# Side-chain edits to a minibinder against Clostridia YbeY

Target, the endoribonuclease YbeY from Clostridia: MLKVFVSADNVSVTRRYRKAAVRAAKAAAKAEGKKGRLKVNVLFTEGDSIRSLNRRFRGRDEETDVLSFPSEEKHFLGDIALSLPRAQRQAAEYCHTTEREIAFLVAHSMLHLFGYDHETERDEEKMRERQREILDKAGYRR

Starting minibinder: MRQKKTKKDKKLLKKFKKKVRKARKERRKEQGEAGFLSLEEMFEILEGVPENPEEVERLYAYFVN

Computed backbone of the complex, before any changes:
């Protein structure tokens, strides 16, 4: 049973955006068979805060729209930070709703918090397949 | 992209998680169960954990996904 806390930092988050984050996170926990009490924080950020930090702290310009901060606390997965303006731009670019993009980013982050990575081709394929399942179950198809 | 974790990287990540846990515990006294930290607060903690800029970069890379 996953409890999802949602907050925003200088951005306005509509009910639909909040729902997309909650549904995606819950679908991810269900897909991974997580049965105990778990909690996760989702923070919507303004502007290109994450992009600026990526540029500042990375040696490479690797695109990411989301940060995942894992926790050592029992029953608390950690924090997911995503840029709302970036999600809106990507949704427009990919010709789907902002809600779907939010769901994708949250599902992606949840898998990382559960320990998925993409160091091998097999890991990448497994992660992509799981993300597809999560989006379908959350009601956010292509 | 994530690089392979070293023994030192794992220690740095654990130290970061402990500092975040401590800060969140204090935040929960004020805000309730969620204990949200701002992105700025997270990065202040991150910058304070490693001994040099290269370690900060490596630690930050673990959060970028």
């Amino acid at each position: 049973m996953l409890k999802v806390f949602v907050s925003a930092d200088n951005v306005s988050v509509t009910r639909r955006y909040r729902k997309a984050a909650v549904r995606a996170a819950k679908a991810a926990a269900k897909a991974e068979g997580k049965k105990g009490r778990l909690k996760v924080n989702v923070l919507f950020t303004e502007g290109d805060s994450i992009r600026s930090l990526n540029r500042r702290f990375r040696g490479r310009d690797e695109e990411t729209d989301v940060l995942s901060f894992p926790s050592e606390e029992k029953h608390f997965l950690g924090d997911i930070a995503l840029s709302l303006p970036r999600a809106q731009r990507q949704a427009a670019e990919y010709c789907h709703t902002t809600e779907r993009e939010i769901a994708f980013l949250v599902a992606h982050s949840m898998l990382h918090l559960f320990g998925y990575d993409h160091e091998t081709e097999r890991d990448e394929e497994k992660m992509r397949e799981r993300q597809r399942e999560i989006l379908d179950k959350a009601g956010y198809r292509r | 992209m994530r690089q392979k974790k070293t023994k030192k990287d794992k220690k740095l990540l654990k130290k970061f998680k402990k500092k975040v846990r401590k800060a969140r515990k204090e935040r929960r006294k004020e805000q309730g169960e969620a204990g949200f930290l701002s992105l700025e607060e997270m990065f202040e903690i991150l910058e304070g954990v490693p001994e040099n800029p290269e370690e900060v970069e490596r630690l930050y890379a673990y959060f970028v996904n």

The target site combines a sheet surface (Phe5, Asn41, Leu43, Asp79), a helix (Leu53 to Arg58) and a strand carrying Leu67, Ser68, Phe69 and Pro70. Target Glu72, Glu73, His108 and His112 lie nearby. All structures and binding effects come from evaluating computer-modelled interfaces, and none is measured.

Edits are always in the binder, and each variant is compared with the parent sequence, the best design up to that point.

## 1. Glu33Leu/Phe36Ile

In the binder's loop between helices 1 and 2, Glu33 forms salt bridges with target Lys3 and Lys39, while Phe36 lies across target Phe5 to Ser7 and Asn41 to Leu43. The variant is predicted to bind far worse and has no reliable pose. Leucine cannot pair with lysines, and isoleucine probably covers the sheet less well than a flat ring. Either could be responsible.

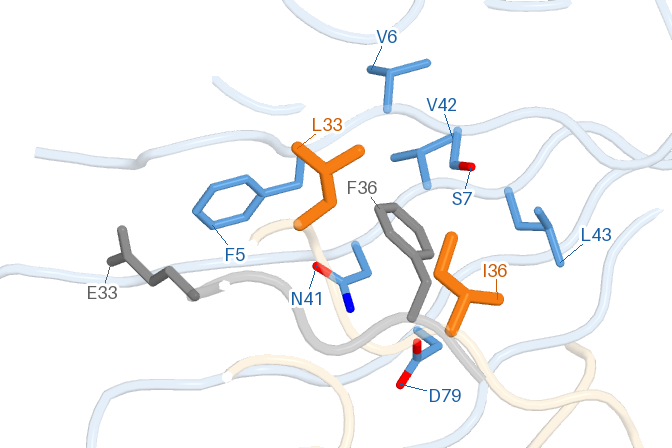
Phe36Ile and Glu33Leu, overlaid on the parent pose near target Phe5, Asn41 and Leu43, with old side chains gray, new ones orange and target residues blue. Each close-up shows one of several predicted models, with close polar atoms joined by dashes; the text counts only contacts that most of the models share.

## 2. Glu57Val/Phe63Gly

Both positions belong to helix 3. Glu57 rests against target Phe57 and Arg58, and Phe63 contacts target Ser68, Phe69 and Pro70, with a main-chain hydrogen bond to Ser68. Predicted affinity is much lower, and the placement of the binder becomes uncertain. Glycine removes the ring and loosens the backbone, a likely cause, although Val57 may contribute.

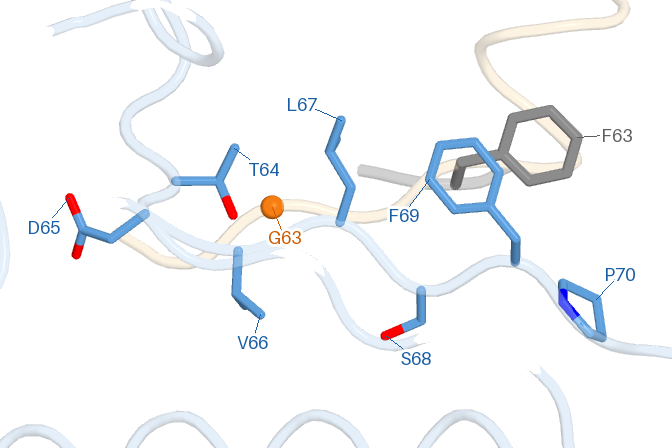
Phe63Gly, overlaid on the parent pose beside target Ser68, Phe69 and Pro70.

## 3. Lys25Glu/Met42Phe

Lys25 in helix 1 has no persistent target contact, whereas Met42 in helix 2 touches target Phe69 and Asp79. The pair is predicted to strengthen binding and enters the parent sequence. Phe42 keeps the same partners, Glu25 stays off the interface, and binder Tyr62 now meets target Pro70. A rigid ring may fit against Phe69 more snugly than methionine, though an indirect effect of Glu25 is possible.

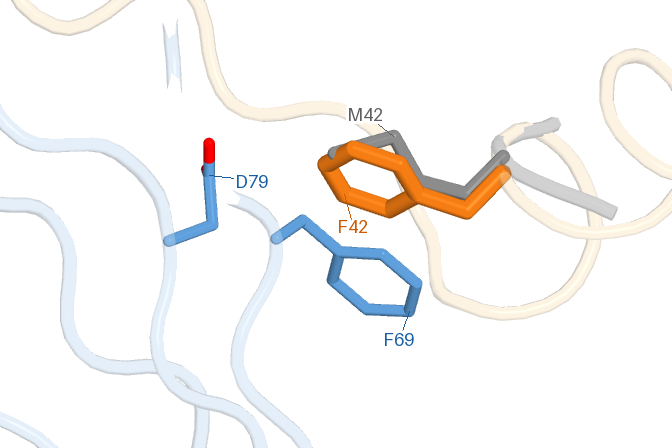
Met42Phe with target Phe69 and Asp79.

## 4. Gln3Lys/Asn65Ser

Gln3, near the N terminus, makes no regular contact. The C-terminal Asn65 touches target Val66, His108 and His112 and hydrogen-bonds to Ser68 and Ser109. The variant scores about level with the parent sequence, which is retained. Lys3 grazes target Glu119, and Ser65 hydrogen-bonds to target Ser68 and the Val66 backbone, perhaps compensating for the lost asparagine contacts.

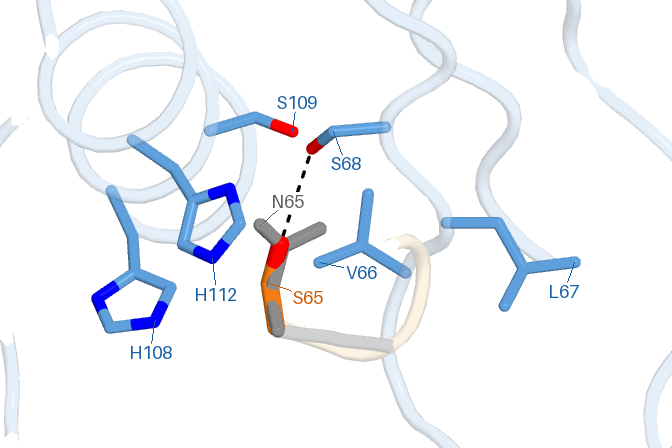
Asn65Ser with target Val66, Ser68, His108 and His112.

## 5. Phe16Ser/Arg28Tyr

On helix 1, Phe16 sits against target Phe69 and Arg28 forms a salt bridge with target Glu73. These edits are predicted to weaken binding severely, and no dependable pose emerges. Giving up both an aromatic contact and a charge pair probably leaves the helix poorly attached.

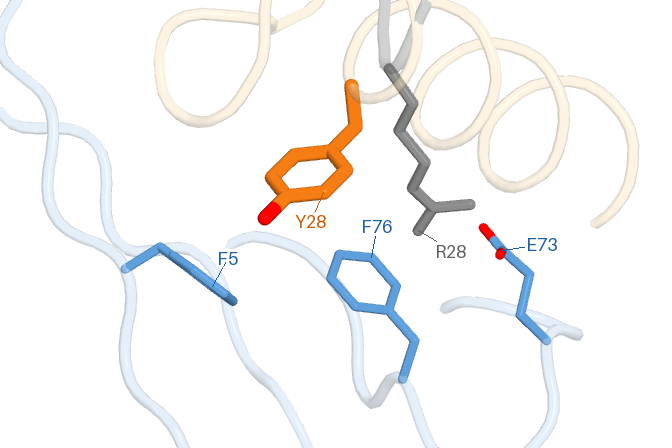
Arg28Tyr, overlaid on the parent pose near target Phe5, Glu73 and Phe76.

## 6. Phe42Ala/Glu57Asp

Phe42 contacts target Phe69 and Asp79, while Glu57 now only brushes target Phe57. The variant scores far below the parent sequence. Ala42 still reaches Phe69 but not Asp79, and binder Tyr62 loses target Pro70. Asp57 is as marginal as the glutamate was, so the space vacated by the ring is the likelier cause.

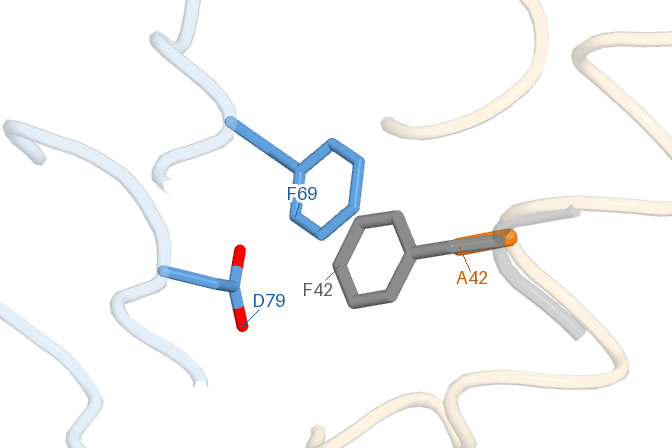
Phe42Ala with target Phe69 and Asp79.

## 7. Phe36Thr/Glu47Pro

Phe36 covers the target sheet, and Glu47 in helix 2 pairs with target Arg56 and touches Phe57. Predicted affinity is far lower. Thr36 makes only glancing contact with target Ser7 and Asn41, while Pro47 keeps Phe57 but loses the salt bridge. As in variant 1, a smaller residue at 36 accompanies a large loss, though proline may also distort the helix.

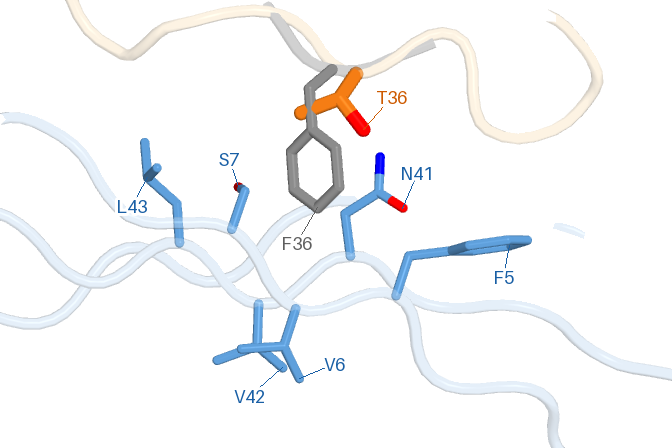
Phe36Thr with target Phe5, Ser7, Asn41 and Leu43.

## 8. Lys17Leu/Tyr62Phe

Lys17 in helix 1 lies against target Pro70 and Glu72, and Tyr62 in helix 3 also touches Pro70. This variant is predicted to bind better and becomes the parent sequence. Leu17 keeps both partners, while Phe62 shifts to light contact with target Ser68 and His112. Binder Leu46 gains target Phe57, and binder Arg21 loses its salt bridge to Glu72. Leucine may suit the nonpolar proline ring better than lysine, but the edits are not tested separately.

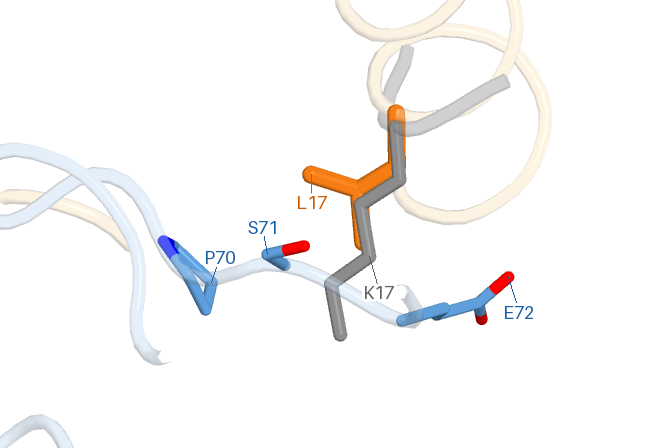
Lys17Leu with target Pro70, Ser71 and Glu72.

## 9. Gln3Pro/Phe42Ala

Gln3 has no lasting contact, and Phe42 meets target Phe69 and Asp79. The combination is predicted to bind much worse. Pro3 just reaches target Glu119, and Ala42 no longer engages the target consistently. Phe42Ala has now accompanied a large loss with two different partner edits, suggesting that this position needs bulk.

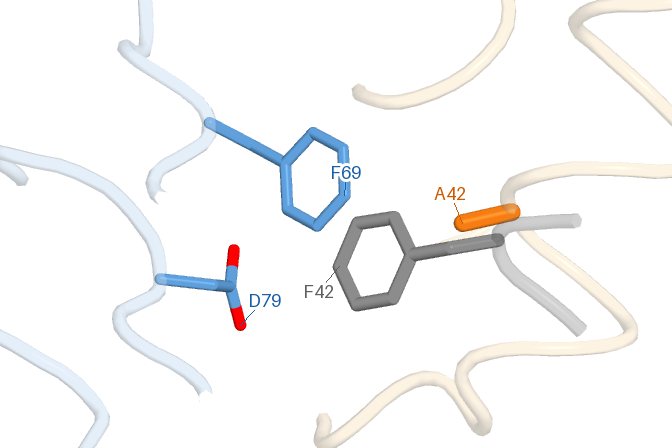
Phe42Ala beside target Phe69 and Asp79.

## 10. Glu33Arg/Asn65Glu

Glu33 pairs with target Lys3 and Lys39 and touches Phe5. Asn65 hydrogen-bonds to target Ser68, Ser109 and His112. The variant scores below the parent sequence. Arg33 has no stable contact, plausibly because the lysines repel it, and Glu65 only skims target His112 and His118. Since variant 4 tolerates a change at 65, the charge reversal is a reasonable suspect, though glutamate may fit worse than serine.

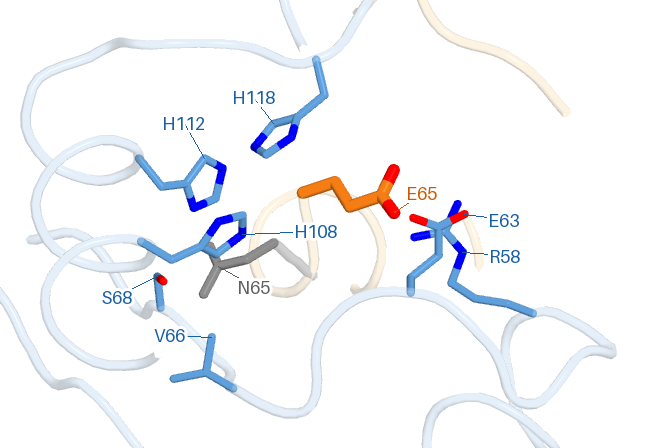
Asn65Glu near target Ser68, His108, His112 and His118.

## 11. Glu47Trp/Asn65Ser

Glu47 pairs with target Arg56 and touches Phe57, while Asn65 makes the hydrogen bonds just described. Predicted affinity is higher, and both edits are carried forward. Trp47 lies against target Phe57, and Ser65 contacts only His108. Binder Glu40 takes over the Arg56 salt bridge and meets target Leu53, while binder Leu39 gains target Ile50. Asn65Ser brings no net change in variant 4, which hints that the indole on Phe57 supplies the gain, although that comparison involves another parent sequence and partner edit.

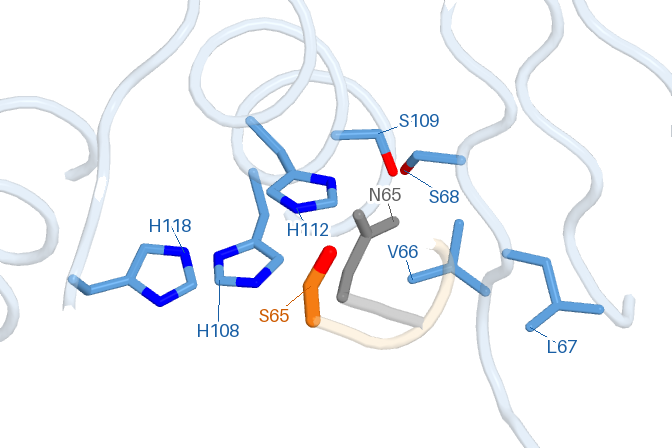
Asn65Ser with target Ser68, His108 and His112.

## 12. Phe16Leu/Glu44Ala

Phe16 touches target Phe69, and Glu44 in helix 2 touches target Phe57. The edits are predicted to weaken binding greatly. Ala44 retains its partner, but Leu16 loses steady contact with the target, and binder Leu17 loses target Glu72. Together with variant 5, this suggests that position 16 needs the reach of a ring, although neither variant isolates it.

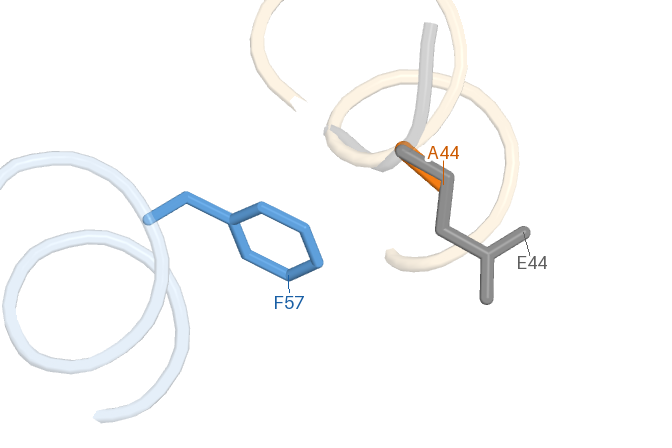
Glu44Ala with target Phe57.

## 13. Val56Leu/Glu57Asp

In helix 3, Val56 lightly touches target Phe57 and Arg58, and Glu57 now forms salt bridges with target Arg58 and Arg60. Predicted affinity is essentially unchanged, so the parent sequence stands. Leu56 rests on Arg58, and Asp57 preserves both salt bridges. Either acid seems adequate here, which further implicates Ala42 in variant 6.

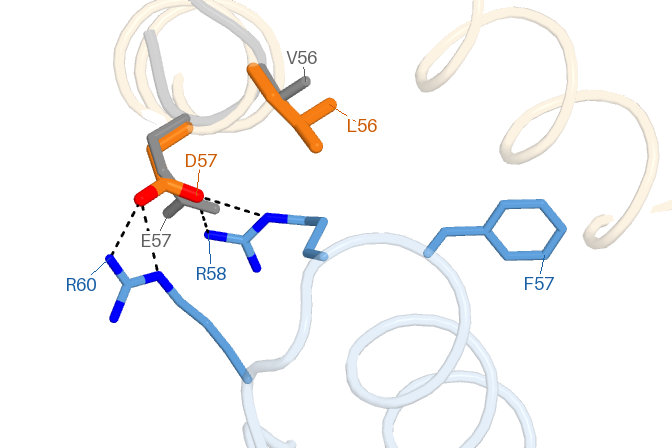
Glu57Asp and Val56Leu with target Phe57, Arg58 and Arg60.

## 14. Leu37Arg/Glu40Asp

Leu37, in the loop before helix 2, grazes target Leu43. Glu40 contacts target Leu53 and pairs with Arg56. The variant is predicted to bind far worse. Asp40 loses the salt bridge and scarcely reaches Leu53, probably because it is one methylene shorter. Arg37 makes only faint contacts, and its loop loses the links from binder Glu33 to target Lys3 and from binder Phe36 to target Phe5. Both edits may contribute.

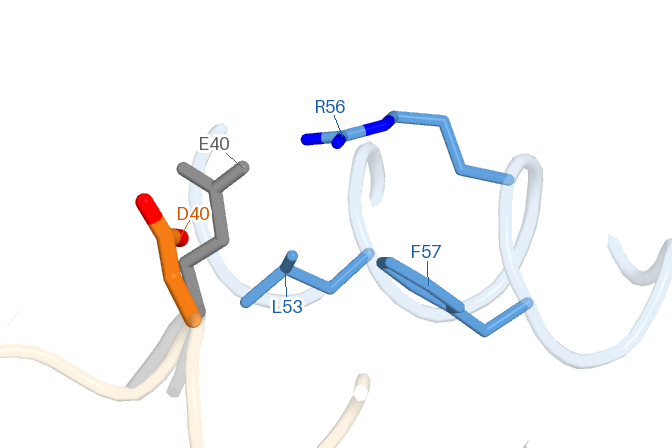
Glu40Asp with target Leu53, Arg56 and Phe57.

## 15. Arg21His/Ala34Pro

Arg21 in helix 1 touches target Glu73. Ala34, in the following loop, rests on target Phe5 and makes a backbone hydrogen bond to Asn41. The variant scores about the same as the parent sequence and is not adopted. His21 hydrogen-bonds to Glu73, Pro34 contacts Phe5 and Asn41, and binder Gly35 now supplies the backbone bond. These replacements may offset the contacts that binder Glu33 loses with target Lys3 and Phe5.

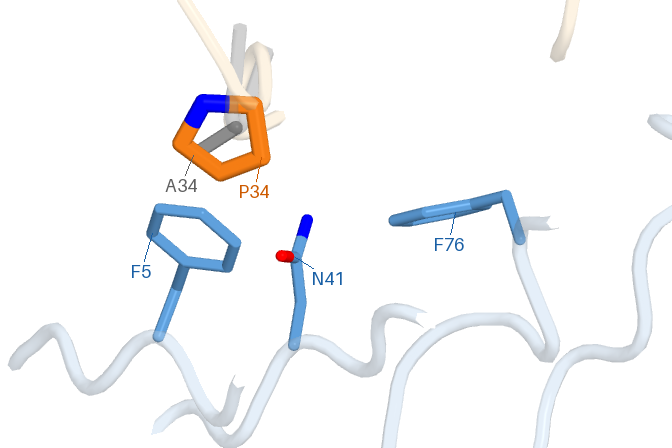
Ala34Pro with target Phe5, Asn41 and Phe76.

## 16. Leu46Glu/Phe63Trp

Leu46 in helix 2 lies against target Arg58, and Phe63 sits on target Ser68 to Pro70. Predicted affinity is much lower, and the model yields no trustworthy pose. Tryptophan may be too large for this spot, or glutamate may disrupt nonpolar packing around position 46. Without contacts to inspect, the cause remains open.

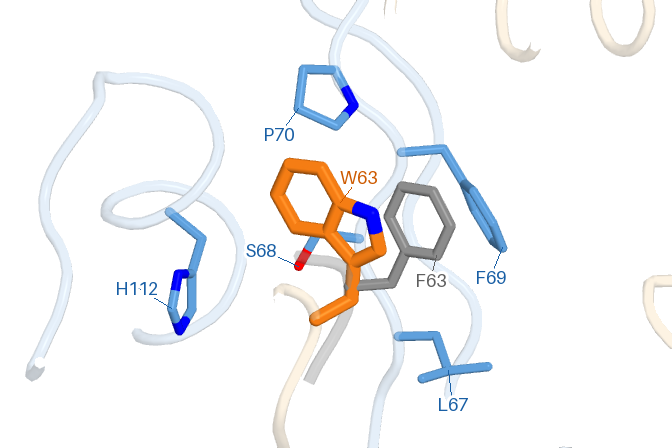
Phe63Trp, overlaid on the parent pose near target Leu67 to Pro70 and His112.

## The best design and what the target favors

Variant 11 is the best overall: MRQKKTKKDKKLLKKFLKKVRKAREERRKEQGEAGFLSLEEFFEILWGVPENPEEVERLYAFFVS

It carries Lys17Leu/Lys25Glu/Met42Phe/Glu47Trp/Tyr62Phe/Asn65Ser, has a confidently modelled interface and is predicted to bind far better than the starting design.

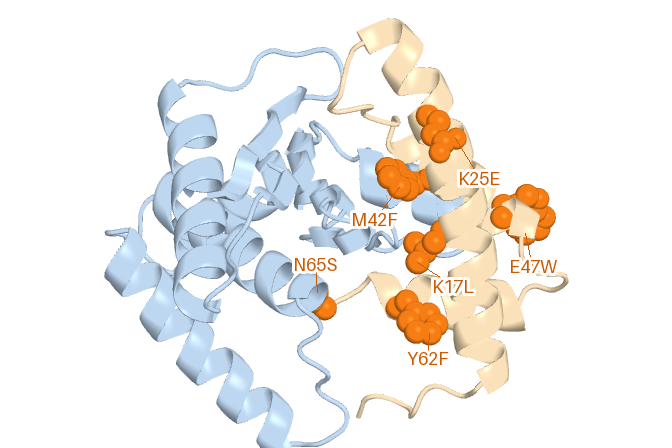
The final complex, with the target pale blue, the binder pale orange and side chains that differ from the start as orange spheres.

With the caveat that every edit is tested in a pair, the predictions favor an interface built on aromatic side chains. Binder Phe16, Phe42 and Phe63 gather around target Phe69, with Leu17 on the adjacent Pro70. Binder Phe36 covers the sheet, and Trp47 meets target Phe57. Binder Leu39, Phe43 and Tyr60 also contact the target helix but are never varied.

Around these rings, the predictions favor complementary charge: binder Glu33 for target Lys3 and Lys39, Glu40 for target Arg56, either acid at 57 for target Arg58 and Arg60, and binder Arg24 and Arg28 for target Glu73. Binder positions 21, 34, 56 and 65 appear to tolerate some change.

The predictions argue against shrinking the rings at binder positions 16, 36, 42 or 63, removing the negative charge at 33 or shortening Glu40. Less certainly, they disfavor tryptophan at 63, an acid at 46, proline at 47 and arginine at 37.